The target is a bacterial polymerase beta nucleotidyltransferase domain-containing protein.

Target sequence: MKLEYDKEKLNKLCAKNRISYLGVFGSQARNEADINSDIDLLVEFFETPSLLKHVGIEYEFSENLFGNRKVDLITKRSLNKYIAPYVAKDLITLYESK

Starting minibinder sequence: NYESEDHELLVERLSPDEWRILVLSKRSGDTFSPRLVAKTRLEAARKYAAAVREQAEEAKGQGWSPEDVQELRDVADYALDTVEANQ

Co-folded model of the target and the binder:
Amino acid sequence: MKLEYDKEKLNKLCAKNRISYLGVFGSQARNEADINSDIDLLVEFFETPSLLKHVGIEYEFSENLFGNRKVDLITKRSLNKYIAPYVAKDLITLYESK
Amino acid sequence: NYESEDHELLVERLSPDEWRILVLSKRSGDTFSPRLVAKTRLEAARKYAAAVREQAEEAKGQGWSPEDVQELRDVADYALDTVEANQ
Repeated sequence: MKLEYDKEKLNKLCAKNRISYLGVFGSQARNEADINSDIDLLVEFFETPSLLKHVGIEYEFSENLFGNRKVDLITKRSLNKYIAPYVAKDLITLYESK
Repeated sequence: NYESEDHELLVERLSPDEWRILVLSKRSGDTFSPRLVAKTRLEAARKYAAAVREQAEEAKGQGWSPEDVQELRDVADYALDTVEANQ
């Protein structure tokens, strides 16, 4: 994976937003992304945020970690069966609460 | 965004031909948020509902509880009904 990010900032944002798990999948995980590619993240929360907070968290990651590239936070239960095998195959863990 | 007793809906246009629809089920706390290729908000909602209904039938075949399967059907219905009522 060639995706560059500040790990300390990532850990702080995950803790701030009560994230229990964060992984990257899709083109970023497969090294098929260019500088303009979206960033697909699999997320698990300790407590589910409102939709406005969920989108706000996406913008926080975009603006503070990923140079304003679009970030898509995808929850595990929102994956359908056509996508789930590809996610499991490509998934690279970025954060896991201990 | 739109809100009911059991659900929250947010519809976002990402580009001229790309939409995002997010539904939160307040009962389970799950969020259902595929991205969709569509020319209009209504077309996006129809594709959303079809995708989530397909996911519900697949979940039934995988042995998910009837309650969880029905939640997916309710999410699909809520999104489409809400967009239709507010077009």

Every structure and outcome here is a computed prediction, untested by experiment.

## Mutant 1: L24Y

Leu24, on the binder's second strand, rests against target Leu51. With L24Y in place, the binder is predicted to bind worse than the starting design, which remains the running best. No reliable pose emerges, so there are no new contacts to inspect. Tyrosine's rigid ring and polar tip may fit poorly where two leucines meet.

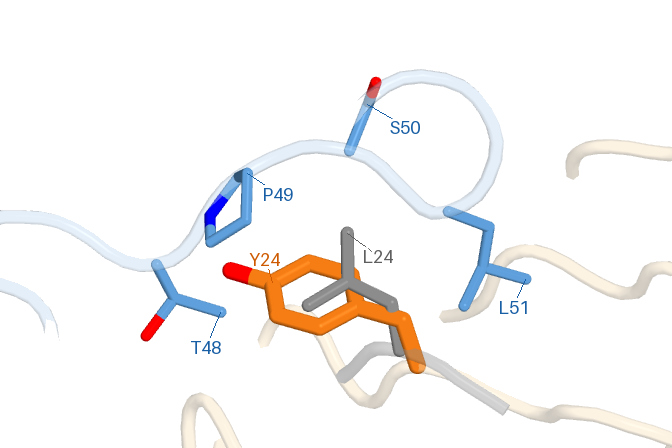
L24Y beside target Thr48, Pro49, Ser50 and Leu51, with the old side chain gray, the new one orange and target residues blue. The close-ups each come from a single predicted structure, whose polar contacts are dashed; the discussion ignores those that don't recur across predictions.

## Mutant 2: R41E

R41E reverses the charge of Arg41, which sits in the binder's first helix and makes no lasting contact with the target. From what the model says, the swap likely has no effect on binding. Glu41 also stays out of the interface, presumably why its charge matters little. The swap is not kept.

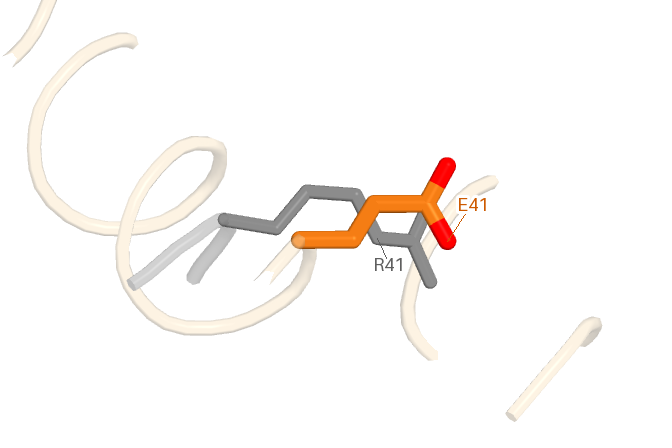
R41E, with no target residue near enough to draw.

## Mutant 3: D30E

Asp30, on the binder's third strand, lies against target Arg77 and forms a salt bridge with it. Set against the running best, D30E is equivalent in predicted binding and is dropped. The binder docks differently, however, with Glu30 hydrogen bonding to target Ser50 and touching target Lys53. An unchanged outcome can hide a changed interface.

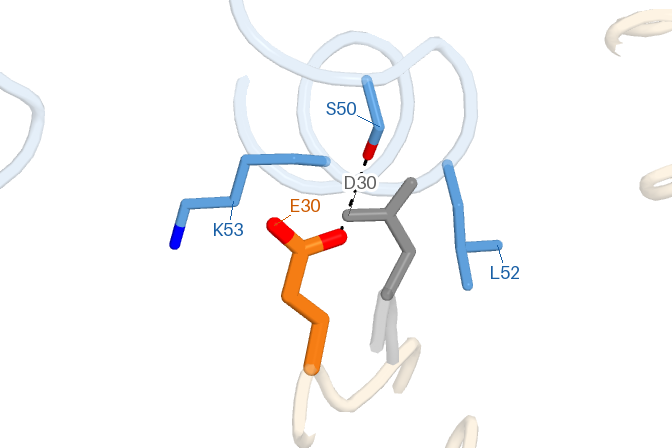
D30E with target Ser50, Leu52 and Lys53, the old binder overlaid on the new pose.

## Mutant 4: D30Q/T31H

This pair neutralizes binder Asp30, the partner of target Arg77, and enlarges binder Thr31, which grazes target Leu51, Thr75 and Ser78. Compared with the running best, the mutant's modelled binding is judged about equal. Gln30 lies against target Arg77 and Ser78. His31 contacts and hydrogen bonds to target His54, and makes a backbone hydrogen bond with Ser78. These gains may offset the lost salt bridge. Neither swap is retained.

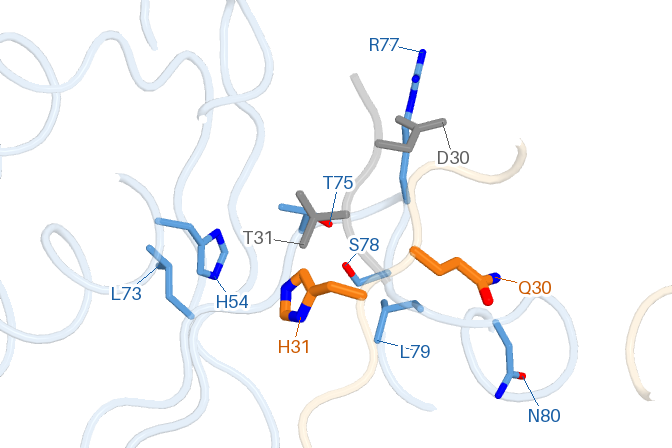
D30Q/T31H among target residues including His54, Thr75, Arg77 and Ser78.

## Mutant 5: R20K

Here R20K alters Arg20, on the binder's second strand, which forms a salt bridge with target Glu58. Predicted binding is essentially unaffected, so arginine stays. Lys20 pairs with both Glu58 and Asp72 of the target. Another long, positive side chain seems to serve this acidic patch equally well.

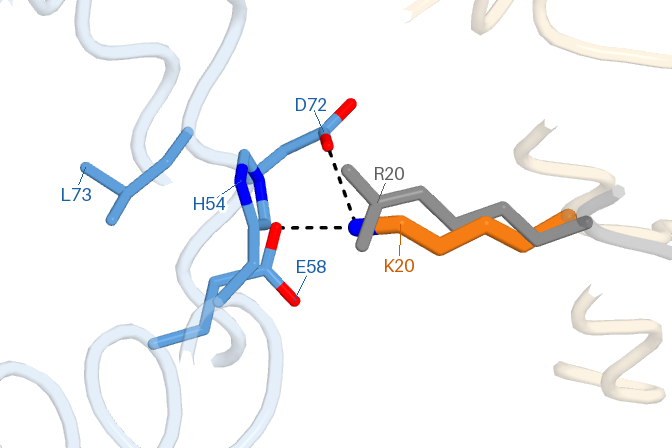
R20K with target His54, Glu58, Asp72 and Leu73.

## Mutant 6: R20H

R20H puts a ring in place of binder Arg20, the salt-bridge partner of target Glu58. With histidine there, the binder is expected to bind worse, and the swap is discarded. The complex has no dependable pose. Histidine is shorter than arginine or lysine and mostly uncharged at neutral pH, so it probably cannot sustain the bridge.

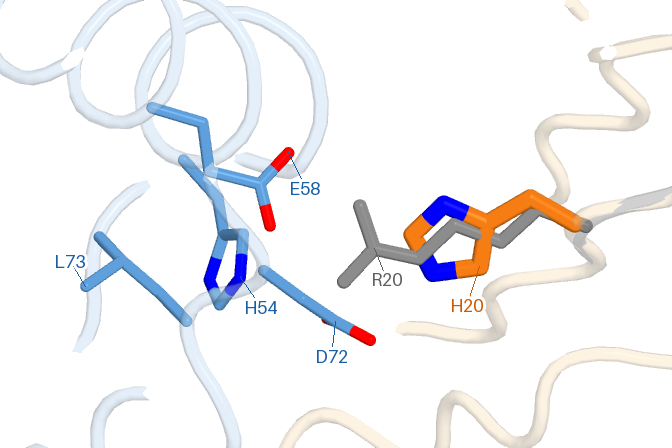
R20H overlaid on the earlier design's pose, with target His54, Glu58, Asp72 and Leu73.

## Mutant 7: L10Y

Leu10, on the binder's first strand, touches Leu51 and Val55 on a target helix. According to the model, L10Y likely leaves binding as it is. Tyr10 keeps both contacts and also reaches target Leu52. There appears to be room for a ring here, unlike at binder position 24, but it brings no clear benefit and leucine stays.

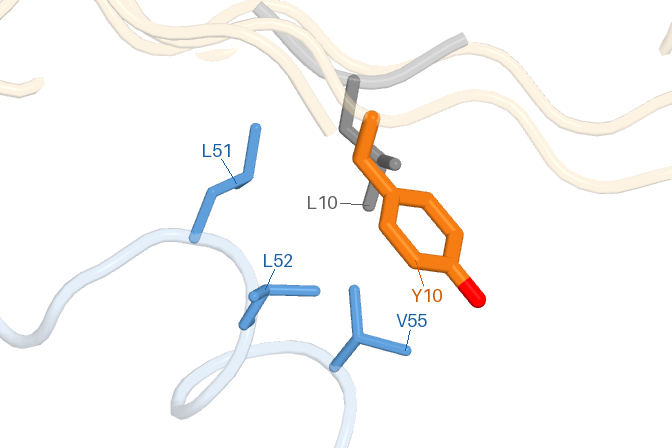
L10Y with target Leu51, Leu52 and Val55.

## Mutant 8: E8D

Glu8, on the binder's first strand, leans on target Leu51 and hydrogen bonds to its backbone. Next to the running best, E8D is weaker in predicted binding and is set aside. The mutant cannot be placed on the target with confidence. Aspartate keeps the charge but is one carbon shorter, which suggests that reaching the target backbone is what counts.

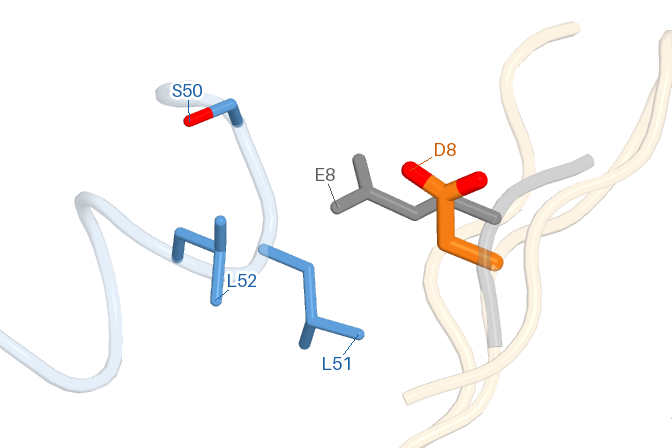
E8D with target Ser50, Leu51 and Leu52.

## Mutant 9: E12L

Glu12, further along the binder's first strand, hydrogen bonds to target Tyr59. When E12L is weighed against the running best, its computed binding comes out equivalent, so it is not adopted. Leu12 only brushes target Val55, and the pose shifts. Binder Ser65 and Asp68 gain hydrogen bonds to target Tyr82, while binder Asp30 stops resting on target Arg77. The gains and losses may cancel.

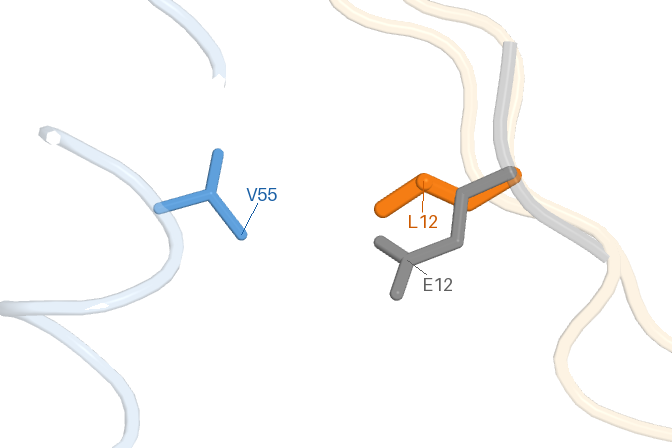
E12L with target Val55, the old binder overlaid on the new pose.

## Mutant 10: S28D

Here S28D adds a negative charge to a binder loop, where Ser28 lightly touches target Arg77. Modelled binding is about unchanged, and serine stays. One might expect a salt bridge with Arg77, but the binder takes a different pose in which Asp28 merely grazes target Ser50. A nearby opposite charge does not guarantee a pairing.

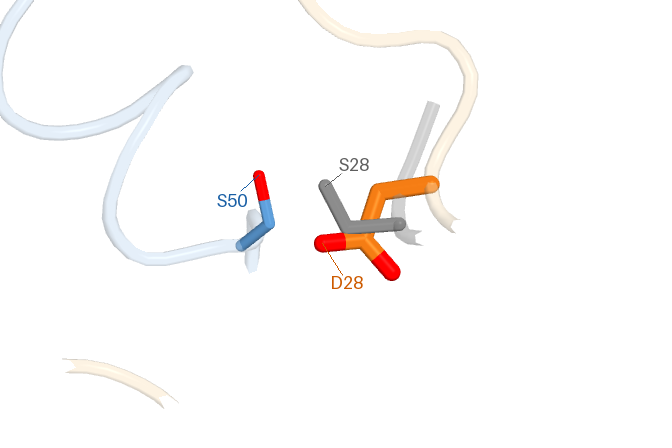
S28D with target Ser50, the old binder overlaid on the new pose.

## Mutant 11: R20P

R20P returns to binder Arg20 and its salt bridge with target Glu58. With proline in place, the binder is predicted to bind worse, so arginine again stays. No trustworthy pose results. Like histidine, proline lacks the long positive side chain that arginine and lysine share, and its constrained backbone may also distort the strand.

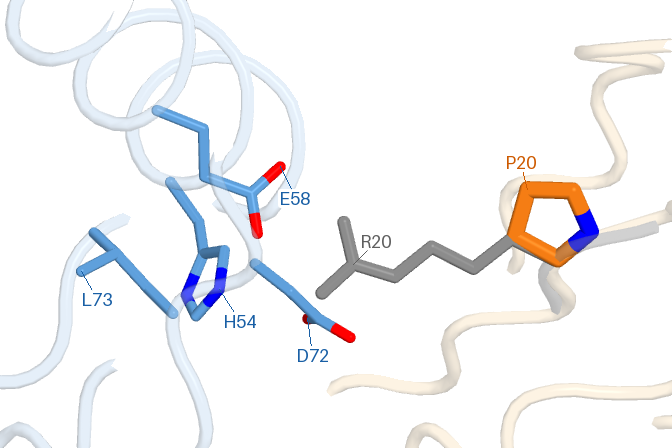
R20P overlaid on the earlier design's pose, with target His54, Glu58, Asp72 and Leu73.

## Mutant 12: L9F

Leu9, on the binder's first strand, makes only glancing contact with target Leu51. The model indicates that L9F likely diminishes binding, and the swap is dropped. The mutant's pose is uncertain, and so slight an original contact does not explain the loss. The larger ring might disturb the binder's own packing.

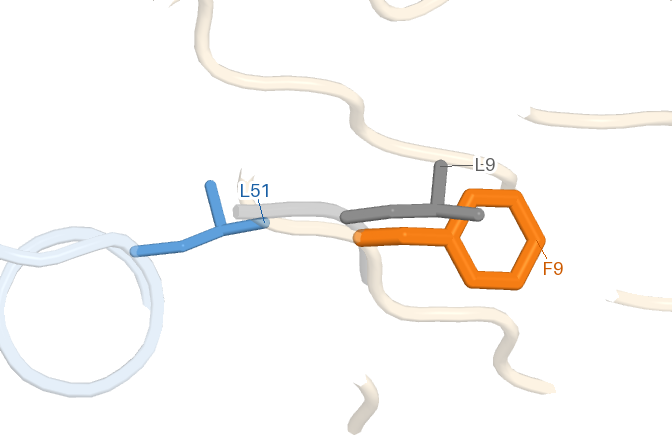
L9F with target Leu51.

## Mutant 13: P34L

Pro34 lies in the binder's third strand and has no consistent target contact. Against the running best, P34L is stronger in predicted binding, and this mutant takes its place. Leu34 does not engage the target either, although binder Gln62 now touches target Lys81. The effect looks indirect. Proline lacks a backbone amide hydrogen, and replacing it may steady a strand that carries interface residues.

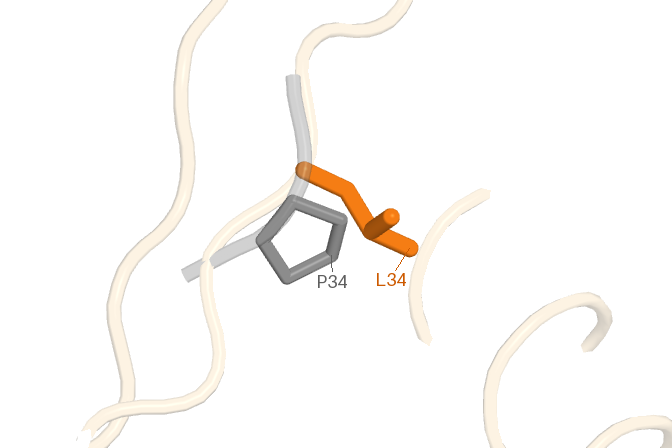
P34L, with no target residue near enough to draw.

## Mutant 14: N1S/T31V

In the running best, Asn1 at the binder's tip touches target Leu52. Binder Thr31 rests on target Leu51 and makes a backbone hydrogen bond with target Ser78. On comparison, the predicted binding of N1S/T31V is judged better, and both swaps join P34L.

Val31 nestles against target Leu51, His54 and Thr75, with backbone hydrogen bonds to Thr75 and Ser78, while Ser1 hardly reaches Leu52. Binder Asp30 gains a hydrogen bond to the backbone of target Arg77, and binder Gln62 loses target Lys81. Valine keeps threonine's strand-friendly branching but trades a hydroxyl for a methyl, which may suit this partly nonpolar site. Neither swap is tested alone, so the credit belongs to the pair.

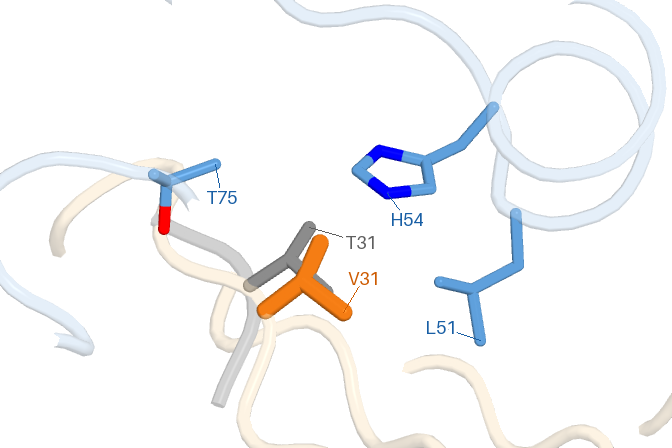
T31V with target Leu51, His54 and Thr75.

## Mutant 15: R41E

Here R41E is examined on the updated binder, where Arg41 still has no stable target contact. Predicted binding is again unaffected, and the swap is left out. Glu41 finds no partner on the target, consistent with a position outside the interface.

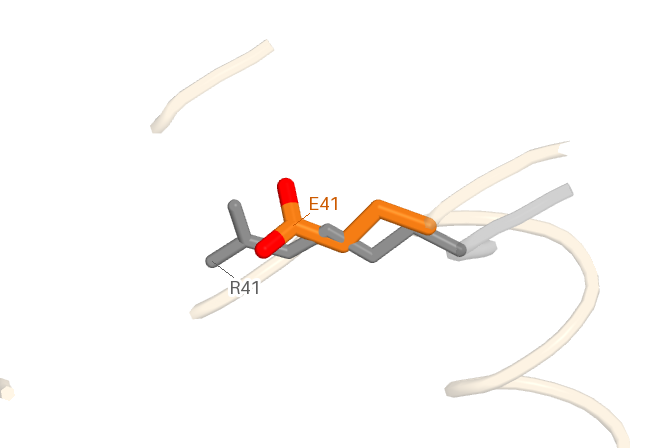
R41E, with no target residue close enough to appear.

## Mutant 16: D68P

Asp68, in the binder's second helix, forms salt bridges with target Arg77 and Lys81. With D68P in place, the binder is expected to bind worse, so aspartate stays. Pro68 has no lasting contact with the target. Losing the charge that complements this basic patch is a likely cause, though proline may also alter the helix.

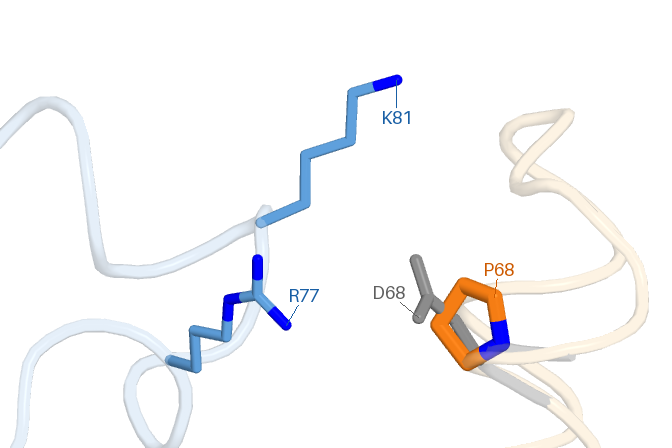
D68P with target Arg77 and Lys81.

## Mutant 17: L10V/E58F

Binder Leu10 now touches target Leu51, Leu52 and Val55, while the binder's own Glu58, in its first helix, lies against target Tyr82. From what the model says, L10V/E58F likely weakens binding, and neither swap is kept.

Val10 reaches only Leu51, and Phe58 contacts target Lys81 in place of Tyr82. Binder Ser1 settles onto target Leu52, but binder Val31 loses its packing against target Thr75. Valine may be too short to cover the hydrophobic patch, though either swap could be responsible.

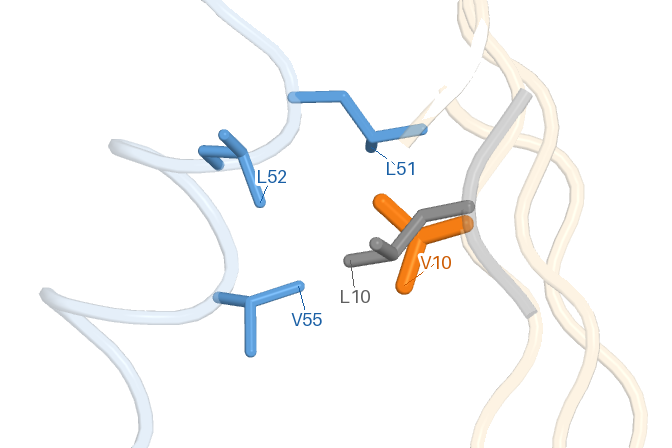
L10V with target Leu51, Leu52 and Val55.

## Mutant 18: V37P

Val37, on the binder's third strand, makes no persistent target contact. Measured against the running best in the prediction, V37P is equivalent, and it is not carried forward. Pro37 likewise stays clear of the target. Proline often disrupts strands, but this position apparently accommodates it.

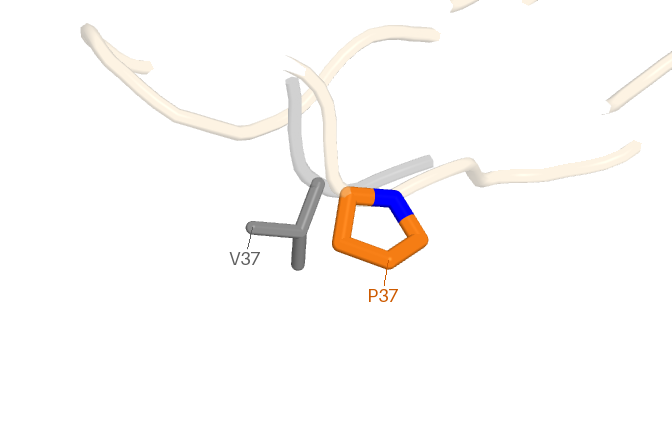
V37P, with no target residue near enough to draw.

## Mutant 19: E12L

In the running best, binder Glu12 only skims target Val55. When E12L is compared on this background, its predicted binding is judged better, and the swap is kept. Leu12 now packs against Val55, while binder Leu10 gives up that contact and binder Arg20 loses a salt bridge to target Asp72.

Leucine plausibly suits the nonpolar valine better than a carboxylate does. In the starting design, the same swap costs a hydrogen bond to target Tyr59 and scarcely reaches Val55, which may explain why it is neutral there.

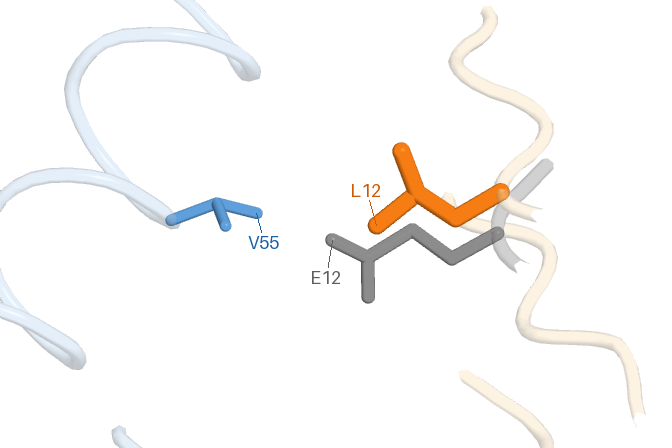
E12L with target Val55.

## The final design

The overall best carries N1S/E12L/T31V/P34L. It has a confidently modelled interface and is predicted to bind far better than the starting design.

Final sequence: SYESEDHELLVLRLSPDEWRILVLSKRSGDVFSLRLVAKTRLEAARKYAAAVREQAEEAKGQGWSPEDVQELRDVADYALDTVEANQ

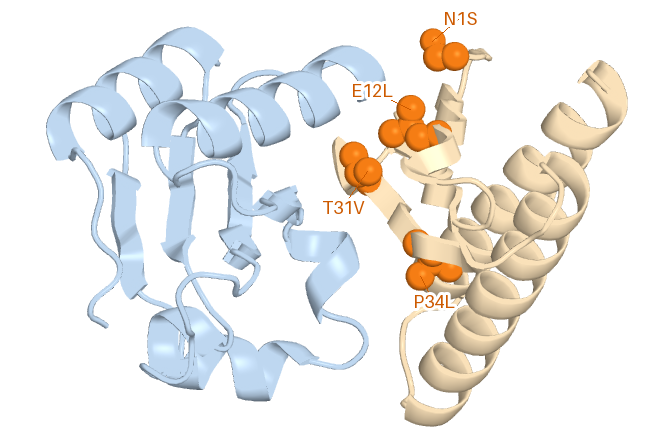
The whole final complex, with the target pale blue, the binder pale orange and the side chains changed by N1S/E12L/T31V/P34L as orange spheres.

## What this target wants from a binder

The predictions favor nonpolar cover for target Leu51, Leu52 and Val55, supplied by binder Leu10, Leu12, Leu22 and Leu24. Binder Val31, which arrives together with Ser1, extends that surface to target His54 and Thr75 and makes backbone hydrogen bonds with target Thr75 and Ser78. Binder Phe32 rests on Ser78, and binder Trp64 on target Asn80 and Lys81. Leucine is favored over proline at binder position 34, despite making no steady contact.

Around this patch, the predictions favor polar side chains of suitable charge and length. Binder position 8 prefers glutamate, which reaches the backbone of target Leu51, and position 20 takes arginine or lysine opposite target Glu58. Binder Asp68 pairs with target Arg77, which the more replaceable binder Asp30 also contacts. Binder Arg35 pairs with target Asp72, and binder Glu58 hydrogen bonds to target Tyr82.

On the binder, the predictions disfavor shortening Glu8, histidine or proline at position 20, proline at 68, phenylalanine at 9, tyrosine at 24 and the combination L10V/E58F.